# Side-chain replacements in a nanobody against a carrier domain-containing protein

The target is a carrier domain-containing protein from Actinomycetes.

Target sequence, possibly a single domain: MTFSPNQRAAGQLRPWLQDRVADFTDRDPATIDTAAPLADLGLDSVYALALCGEIEDHLGVSLEPTIVWDHPTIDALTEYLCGLPVEAGT

Starting nanobody, numbered sequentially along the chain: EVQLVESGGGLVQPGGSLRLSCAASGFIFFLRSMSWVRQAPGKGLEWIGRIRVTGSTNYNPSLQSLVTISRDNSKNTLYLQMNSLRAEDTATYYCARGPAEYLYANYWGQGTTVTVSS

Structure prediction before any mutation:
């Protein structure tokens, strides 16, 4: 029996984001400070845009590339993404 | 409009090699991870691997020795190199945008069919 956790729940999304940032910056995911600005973690502007694309493809949503600048930490991104509507009209 | 078009499939003899291509358009290719997935006749989808924006790759461990994924960002093209093909590699091969490691993607190609047979 497979369990299908909510990919958008903060408990699932924050570690996933840490993992992606760690991959882009060649760091240990456990060392990634989720409250630090992404630029301070070593994520350049090209990889920040690529991170946005990873999120879109992972969650199946459309995002403006500017969300990385508007929400420049893993914590802020997690909060924003968890709040996105799944269905229109609400 | 996002489009992914696979090509290069066909009939190949056992032990042979084949390179598949996926032509991408409608998005900024070099900013996206790309994946290959296959489906043998009568079977479920099987994840082959993905290539990241950085060019680094991750593969299904059961296929790692048989496949190599590459990309040419100047041509907006994703490649799958397959070697030492066997009948069990007969499948429709799909490219997808994103990591697709849970077999889900917003955009898939229509697939190209590889038949490994004498």
């Amino acid at each position: 029996m497979t369990f299908s956790p909510n990919q958008r729940a903060a408990g699932q999304l924050r570690p996933w984001l840490q993992d992606r940032v760690a991959d882009f910056t060649d760091r240990d995911p456990a060392t990634i400070d989720t409250a630090a600005p992404l630029a301070d973690l070593g994520l350049d502007s090209v990889y920040a845009l690529a991170l946005c694309g990873e999120i879109e493809d992972h969650l199946g949503v459309s995002l403006e590339p500017t969300i990385v600048w508007d929400h420049p930490t893993i914590d802020a991104l997690t909060e924003y993404l968890c709040g996105l509507p799944v269905e229109a009209g609400t | 409009e996002v489009q992914l078009v696979e090509s290069g499939g066909g009939l190949v003899q056992p032990g042979g090699s084949l390179r598949l291509s996926c032509a991408a358009s409608g998005f900024i290719f070099f900013l996206r991870s790309m994946s290959w997935v296959r489906q043998a006749p009568g079977k479920g989808l099987e994840w082959i691997g993905r290539i990241r924006v950085t060019g680094s790759t991750n593969y299904n461990p059961s296929l790692q020795s048989l496949v190599t994924i590459s990309r040419d960002n100047s041509k907006n093209t994703l490649y799958l190199q397959m070697n030492s093909l066997r009948a069990e590699d007969t499948a429709t091969y799909y490219c997808a945008r994103g990591p697709a490691e849970y077999l889900y993607a917003n955009y898939w190609g229509q697939g190209t069919t590889v038949t490994v047979s004498s």

All structures and outcomes here are computed predictions, and none has been measured in a laboratory.

## 1. Arg32Trp

Binder Arg32, in CDR1, forms salt bridges with target Glu56 and Asp57 and rests on target Gly53, hydrogen-bonding to its backbone. The Arg32Trp mutant is classified as strongly affinity-reducing in the prediction. No reliable binding pose emerges, plausibly because a bulky, neutral indole cannot pair with the acidic side chains.

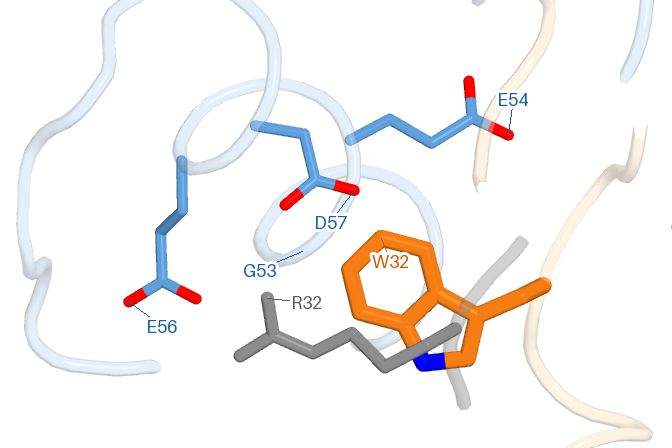
Arg32Trp, with the old side chain in gray, the new one in orange, and target Gly53, Glu54, Glu56 and Asp57 in blue. The close-ups each come from a single predicted structure, whose polar contacts are dashed; the text goes by what most predictions agree on, which may be fewer bonds.

## 2. Pro99Tyr

Binder Pro99, in CDR3, only grazes target Glu54 and Asp57. Pro99Tyr likely leaves complex formation about as favorable as with the parent sequence. The tyrosine lies against target Arg20 and Glu54 and hydrogen-bonds to them, but these added contacts bring no clear benefit. Proline stays.

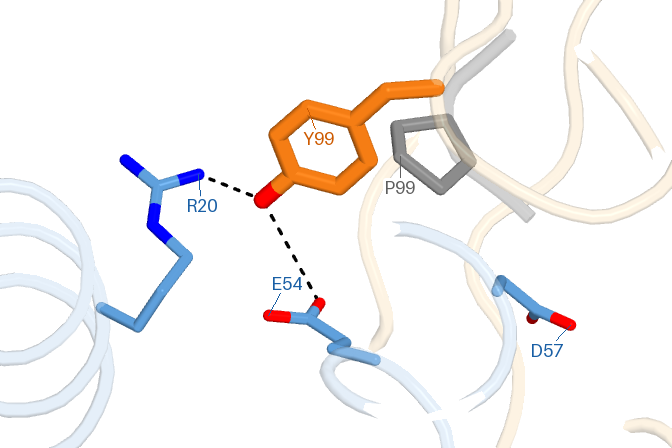
Pro99Tyr beside target Arg20, Glu54 and Asp57.

## 3. Arg97Tyr

Binder Arg97, in CDR3, lies against target Asp57 and forms a salt bridge with it. As a result of Arg97Tyr, much of the predicted affinity is lost. The mutant cannot be placed on the target with confidence, which suggests that a phenol is a poor substitute for the ion pair.

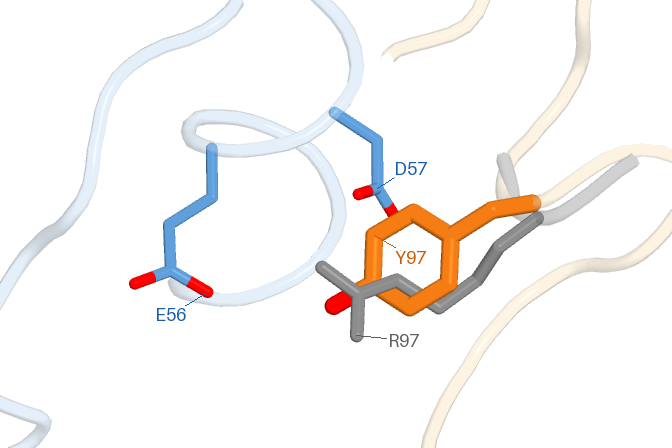
Arg97Tyr, overlaid on the pose of the parent sequence, with target Glu56 and Asp57.

## 4. Asn106His

Binder Asn106, in CDR3, rests on Gly60 in a target loop. Against the parent sequence, Asn106His is predicted to win on binding, and it is carried forward. The histidine only brushes target Thr90, but elsewhere binder Arg52 gains a salt bridge to target Asp19, and binder Thr54 and Tyr102 meet target Asp23 and Gln7, respectively. The benefit may therefore be indirect.

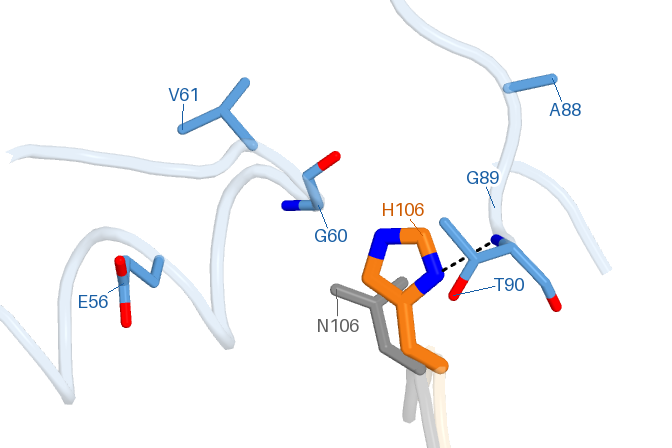
Asn106His with target Glu56, Gly60, Val61 and Thr90.

## 5. Arg97His

In the new parent sequence, binder Arg97 still pairs with target Asp57. Arg97His is flagged for a steep fall in predicted affinity. No dependable pose is found. Histidine is shorter than arginine and mostly uncharged, so, like tyrosine, it probably cannot sustain the salt bridge.

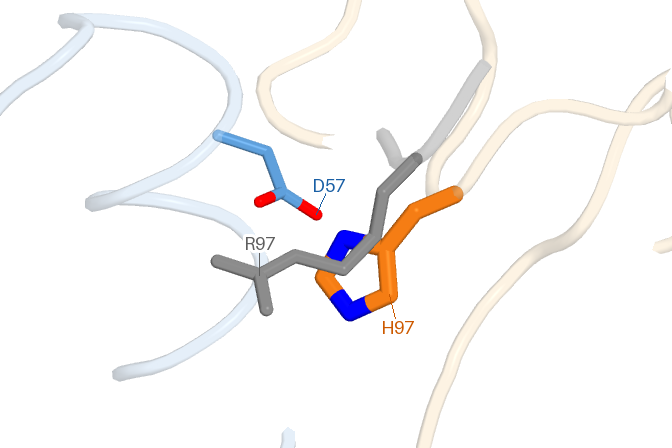
Arg97His beside target Asp57.

## 6. Ser56Lys

Binder Ser56, in CDR2, hydrogen-bonds to target Asp23. The expectation is that Ser56Lys greatly strengthens binding, and it joins the parent sequence. Lysine lies against Asp23 without that hydrogen bond, while binder Tyr102 leaves target Gln7 and binder Tyr104 leaves target Met1 and Thr2. These contacts do not explain the gain, although a positive charge may suit the acidic surroundings of target Asp23.

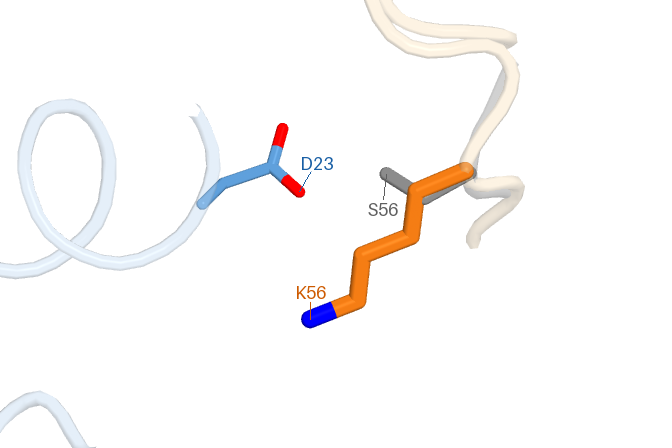
Ser56Lys beside target Asp23.

## 7. Arg32Asn

Binder Arg32 continues to engage target Gly53, Glu56 and Asp57. The prediction classes Arg32Asn as strongly affinity-reducing. As with tryptophan, the complex has no trustworthy pose. Since neither a large aromatic nor a small polar residue serves, the position probably depends on arginine's charge and reach.

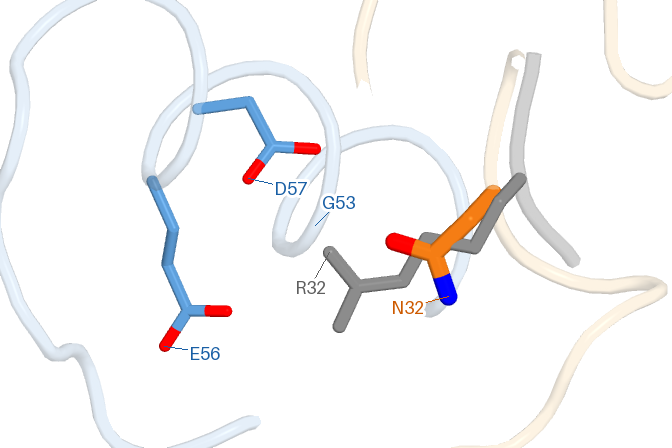
Arg32Asn with target Gly53, Glu56 and Asp57.

## 8. Leu31Thr

Binder Leu31, in CDR1, sits against Ala50 on a target helix. Leu31Thr likely disfavors complex formation, by a large computed margin. Threonine still touches the same alanine, so the contacts leave the drop unexplained. A smaller, more polar side chain may cover this nonpolar spot less well.

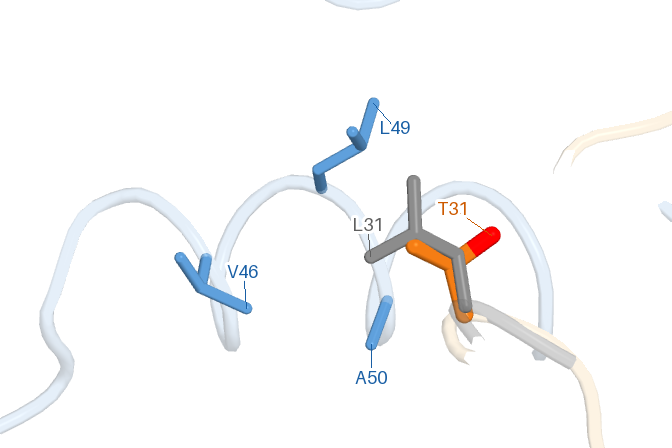
Leu31Thr with target Val46, Leu49 and Ala50.

## 9. Thr54Asp

Binder Thr54, in CDR2, hydrogen-bonds to target Asp23 and nestles against Asp23, Phe24 and Tyr47. As a result of Thr54Asp, a large share of modelled affinity is lost. Of those partners, aspartate keeps only Tyr47. Binder Arg52 and Glu101 lose their respective bonds to target Asp19 and Trp16, though binder Tyr104 regains target Thr2. The new carboxylate is probably repelled by target Asp23.

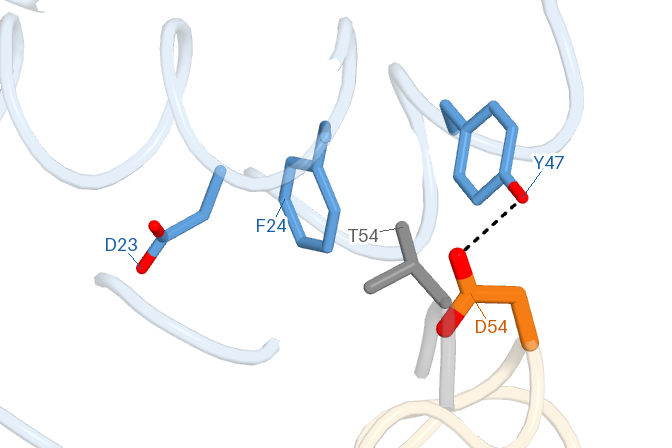
Thr54Asp with target Asp23, Phe24 and Tyr47.

## 10. Glu101Pro

Binder Glu101, in CDR3, forms a salt bridge with target Arg20 and a hydrogen bond with target Trp16. Against the parent sequence, Glu101Pro is predicted to lose heavily on binding. Proline makes no lasting contact. CDR2 also rearranges: binder Arg52 trades target Asp19 for Asp23, binder Thr54 leaves Asp23, and binder Lys56 pairs with target Asp26. The missing charge is a likely cause, and proline may also constrain the loop.

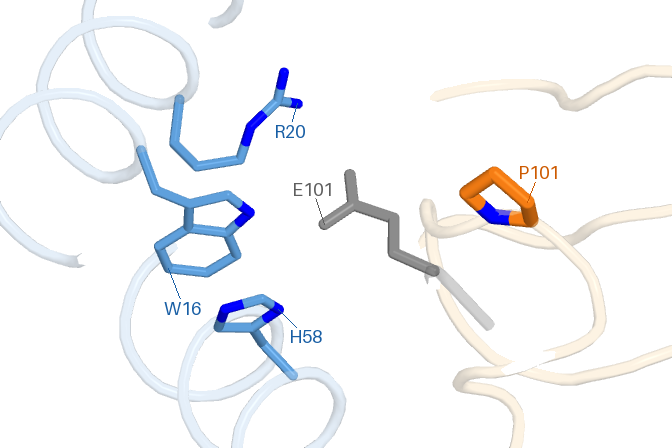
Glu101Pro with target Trp16, Arg20 and His58.

## 11. Val53Met

Binder Val53, in CDR2, occupies a hydrophobic patch formed by target Phe24, Tyr47 and Ala50. For Val53Met, computed affinity is sharply down. Methionine touches the same residues, but its neighbor Thr54 loses target Asp23 and Phe24. New contacts from binder Arg52 to target Asp23 and from binder Lys56 to target Asp26 do not compensate. The longer side chain may push the loop out of its close fit.

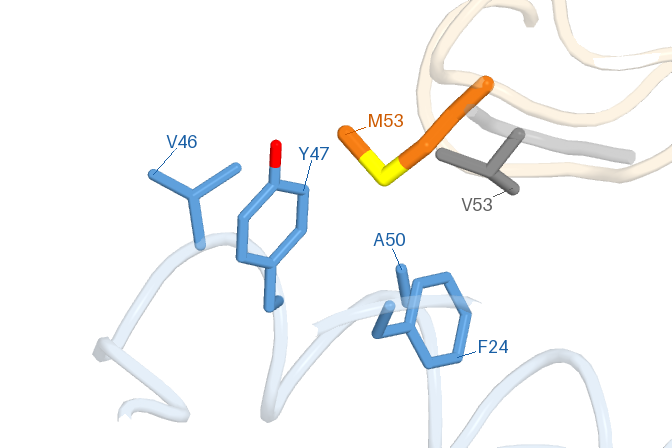
Val53Met with target Phe24, Val46, Tyr47 and Ala50.

## 12. Ser33Ile

Binder Ser33, in CDR1, hydrogen-bonds to target Glu54. Ser33Ile is expected to weaken binding. Isoleucine touches the glutamate but has no hydroxyl to offer it, a plausible reason for the decline. Binder Arg52 and Thr54 let go of target Asp19 and Asp23, respectively, while binder Leu31 reaches target Leu49 and binder Lys56 bonds to target Asp26 and the Asp23 backbone.

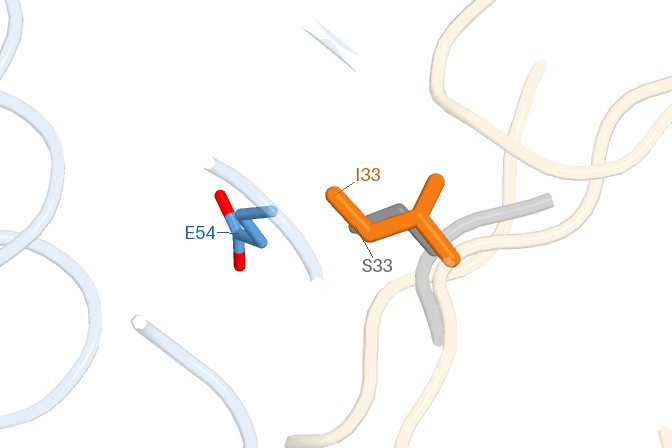
Ser33Ile beside target Glu54.

## 13. Tyr104Asn

Binder Tyr104, in CDR3, leans on target Gly60. The Tyr104Asn mutant is classified as affinity-enhancing in the prediction and becomes the parent sequence. Asparagine hydrogen-bonds to the backbone and side chain of target His58. A compact amide seems to match the polar groups near this helix end better than an aromatic ring does.

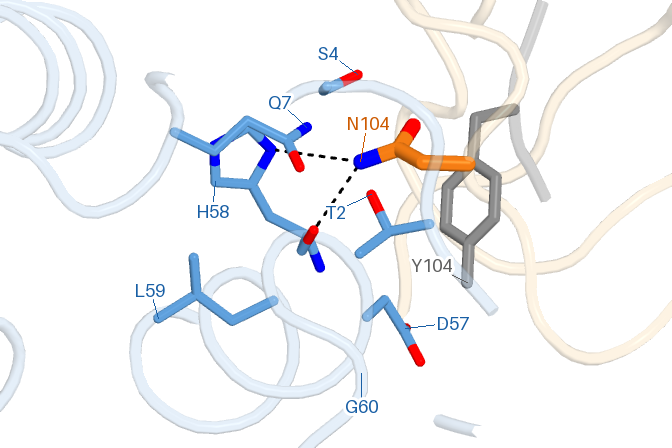
Tyr104Asn with target Gln7, Asp57, His58, Leu59 and Gly60.

## 14. Asn104Glu

Binder Asn104 now holds target His58 by its backbone and side chain. Asn104Glu likely disfavors formation of the modelled complex. Glutamate touches His58 and bonds to its side chain but loses the backbone bond, perhaps because a carboxylate cannot act as a donor. Binder Lys56 and Pro99 also part from target Asp23 and Glu54, respectively, although the backbone of binder Ser33 gains a bond to Glu54.

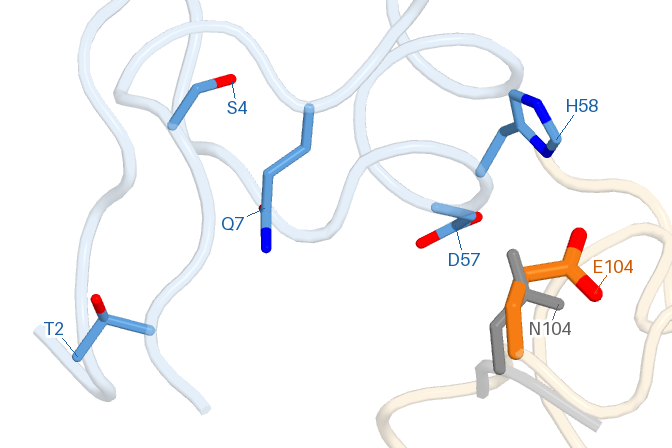
Asn104Glu with target Gln7, Asp57 and His58.

## 15. Tyr102Phe

Binder Tyr102, in CDR3, rests against target His58. As a result of Tyr102Phe, predicted affinity is neither clearly gained nor lost. Phenylalanine preserves the contact, which suggests that the hydroxyl contributes little. The parent sequence keeps tyrosine.

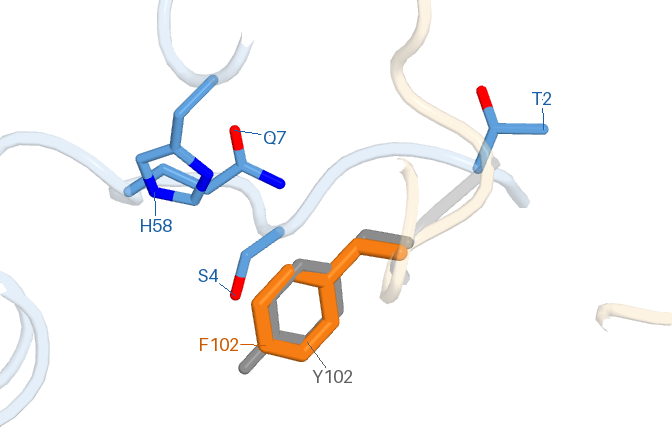
Tyr102Phe with target Thr2, Ser4, Gln7 and His58.

## 16. Thr54Leu

Binder Thr54 still bonds to target Asp23 while touching target Phe24 and Tyr47. Against the parent sequence, Thr54Leu loses by a wide margin on predicted binding. Leucine keeps the aromatic contacts, but it and binder Lys56 lose Asp23, and binder Val53 loses Tyr47. Together with the aspartate mutant, this suggests a site suited to a small, neutral hydrogen-bond donor.

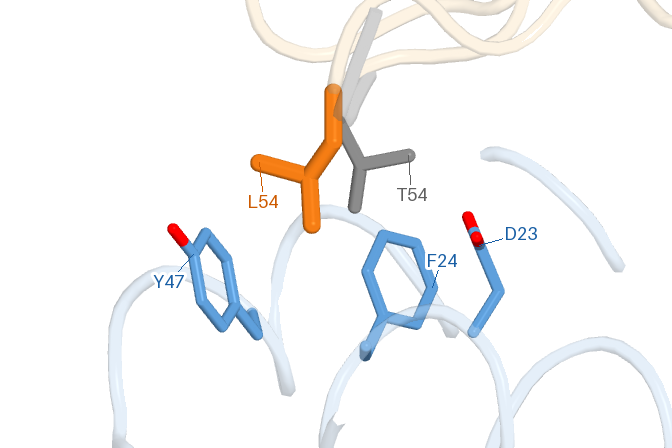
Thr54Leu with target Asp23, Phe24 and Tyr47.

## 17. Glu101Thr

Binder Glu101 retains its salt bridge to target Arg20. Glu101Thr is flagged for a large drop in computed affinity. Threonine finds no stable partner, and binder Arg52, Thr54 and Lys56 lose target Asp19, Tyr47 and Asp23, respectively, while binder Leu31 gains target Leu49. Because threonine and proline both fare poorly, the lost ion pair is a likelier explanation than proline's rigidity alone.

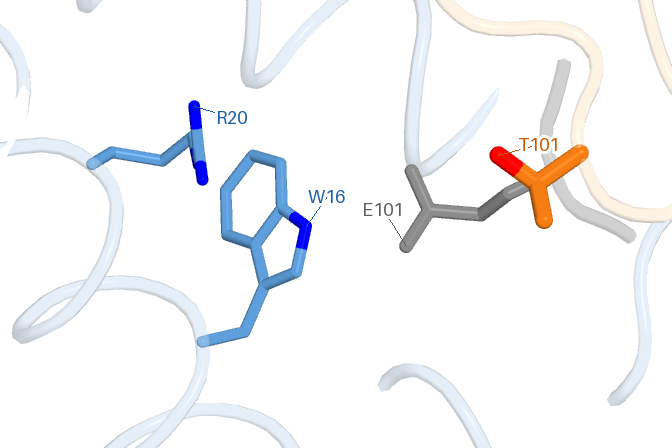
Glu101Thr with target Trp16 and Arg20.

## 18. His106Ser

In the present parent sequence, binder His106 lies against target Gly60. The expectation is that His106Ser leaves binding essentially unchanged. Serine scarcely reaches the glycine, so close packing here appears dispensable, in keeping with an indirect effect of Asn106His. Histidine stays.

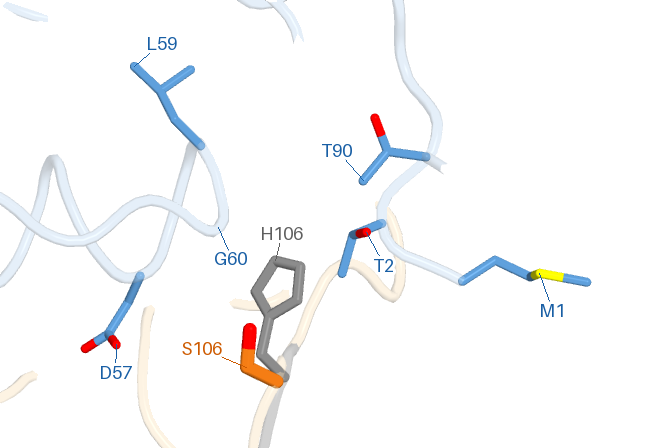
His106Ser with target Asp57, Leu59, Gly60 and Thr90.

## 19. Ser33Arg

Binder Ser33 maintains its hydrogen bond to target Glu54. The prediction classes Ser33Arg as strongly affinity-reducing. Arginine forms a salt bridge with Glu54 but also comes close to the like charge of target Arg20. Binder Arg50 and Arg52 are no longer near Arg20, and Arg52 loses target Asp19, while binder Leu31 gains target Leu49. As with isoleucine, bulk probably disturbs the fit, here compounded by repulsion.

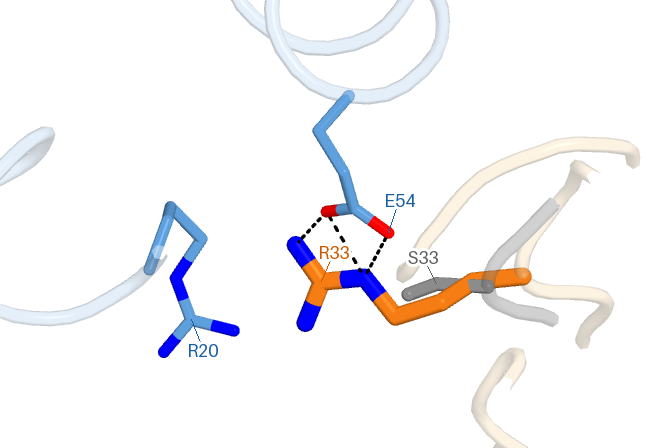
Ser33Arg with target Arg20 and Glu54.

## What the target wants from a binder

The best-ranked design carries Ser56Lys, Tyr104Asn and Asn106His. It has a confidently modelled interface and is predicted to bind far better than the starting nanobody.

Its sequence: EVQLVESGGGLVQPGGSLRLSCAASGFIFFLRSMSWVRQAPGKGLEWIGRIRVTGKTNYNPSLQSLVTISRDNSKNTLYLQMNSLRAEDTATYYCARGPAEYLNAHYWGQGTTVTVSS

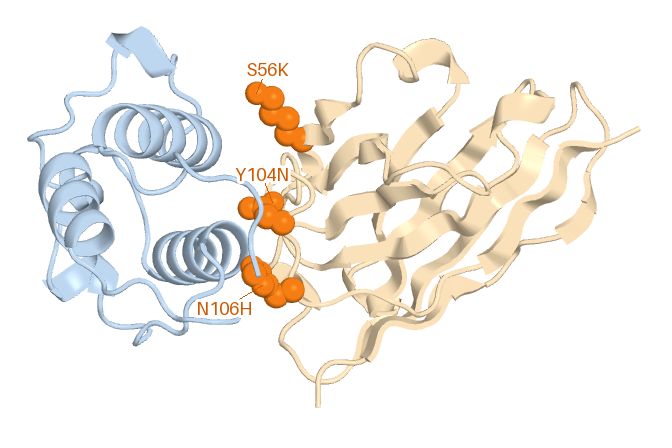
The whole final complex, with the target in pale blue, the binder in pale orange, and side chains that differ from the start as orange spheres.

The predictions favor well-placed complementary charges. Binder Arg32 and Arg97 meet the acidic patch of target Glu56 and Asp57, binder Glu101 pairs with target Arg20, and binder Lys56 lies beside target Asp23.

They also favor a close fit, with binder Leu31 and Val53 on the hydrophobic surface around target Ala50. Small, neutral polar side chains at binder Ser33, Thr54 and Asn104 supply hydrogen bonds to target Glu54, Asp23 and His58, respectively. Binder positions 99, 102 and 106 each tolerate an alternative.

The predictions argue against removing the charges at binder positions 32, 97 and 101, enlarging 33, 53 or 54, putting a small polar residue at 31, or placing an acid at 54 or 104. A new contact, even a salt bridge, is best judged alongside what happens to the contacts around it.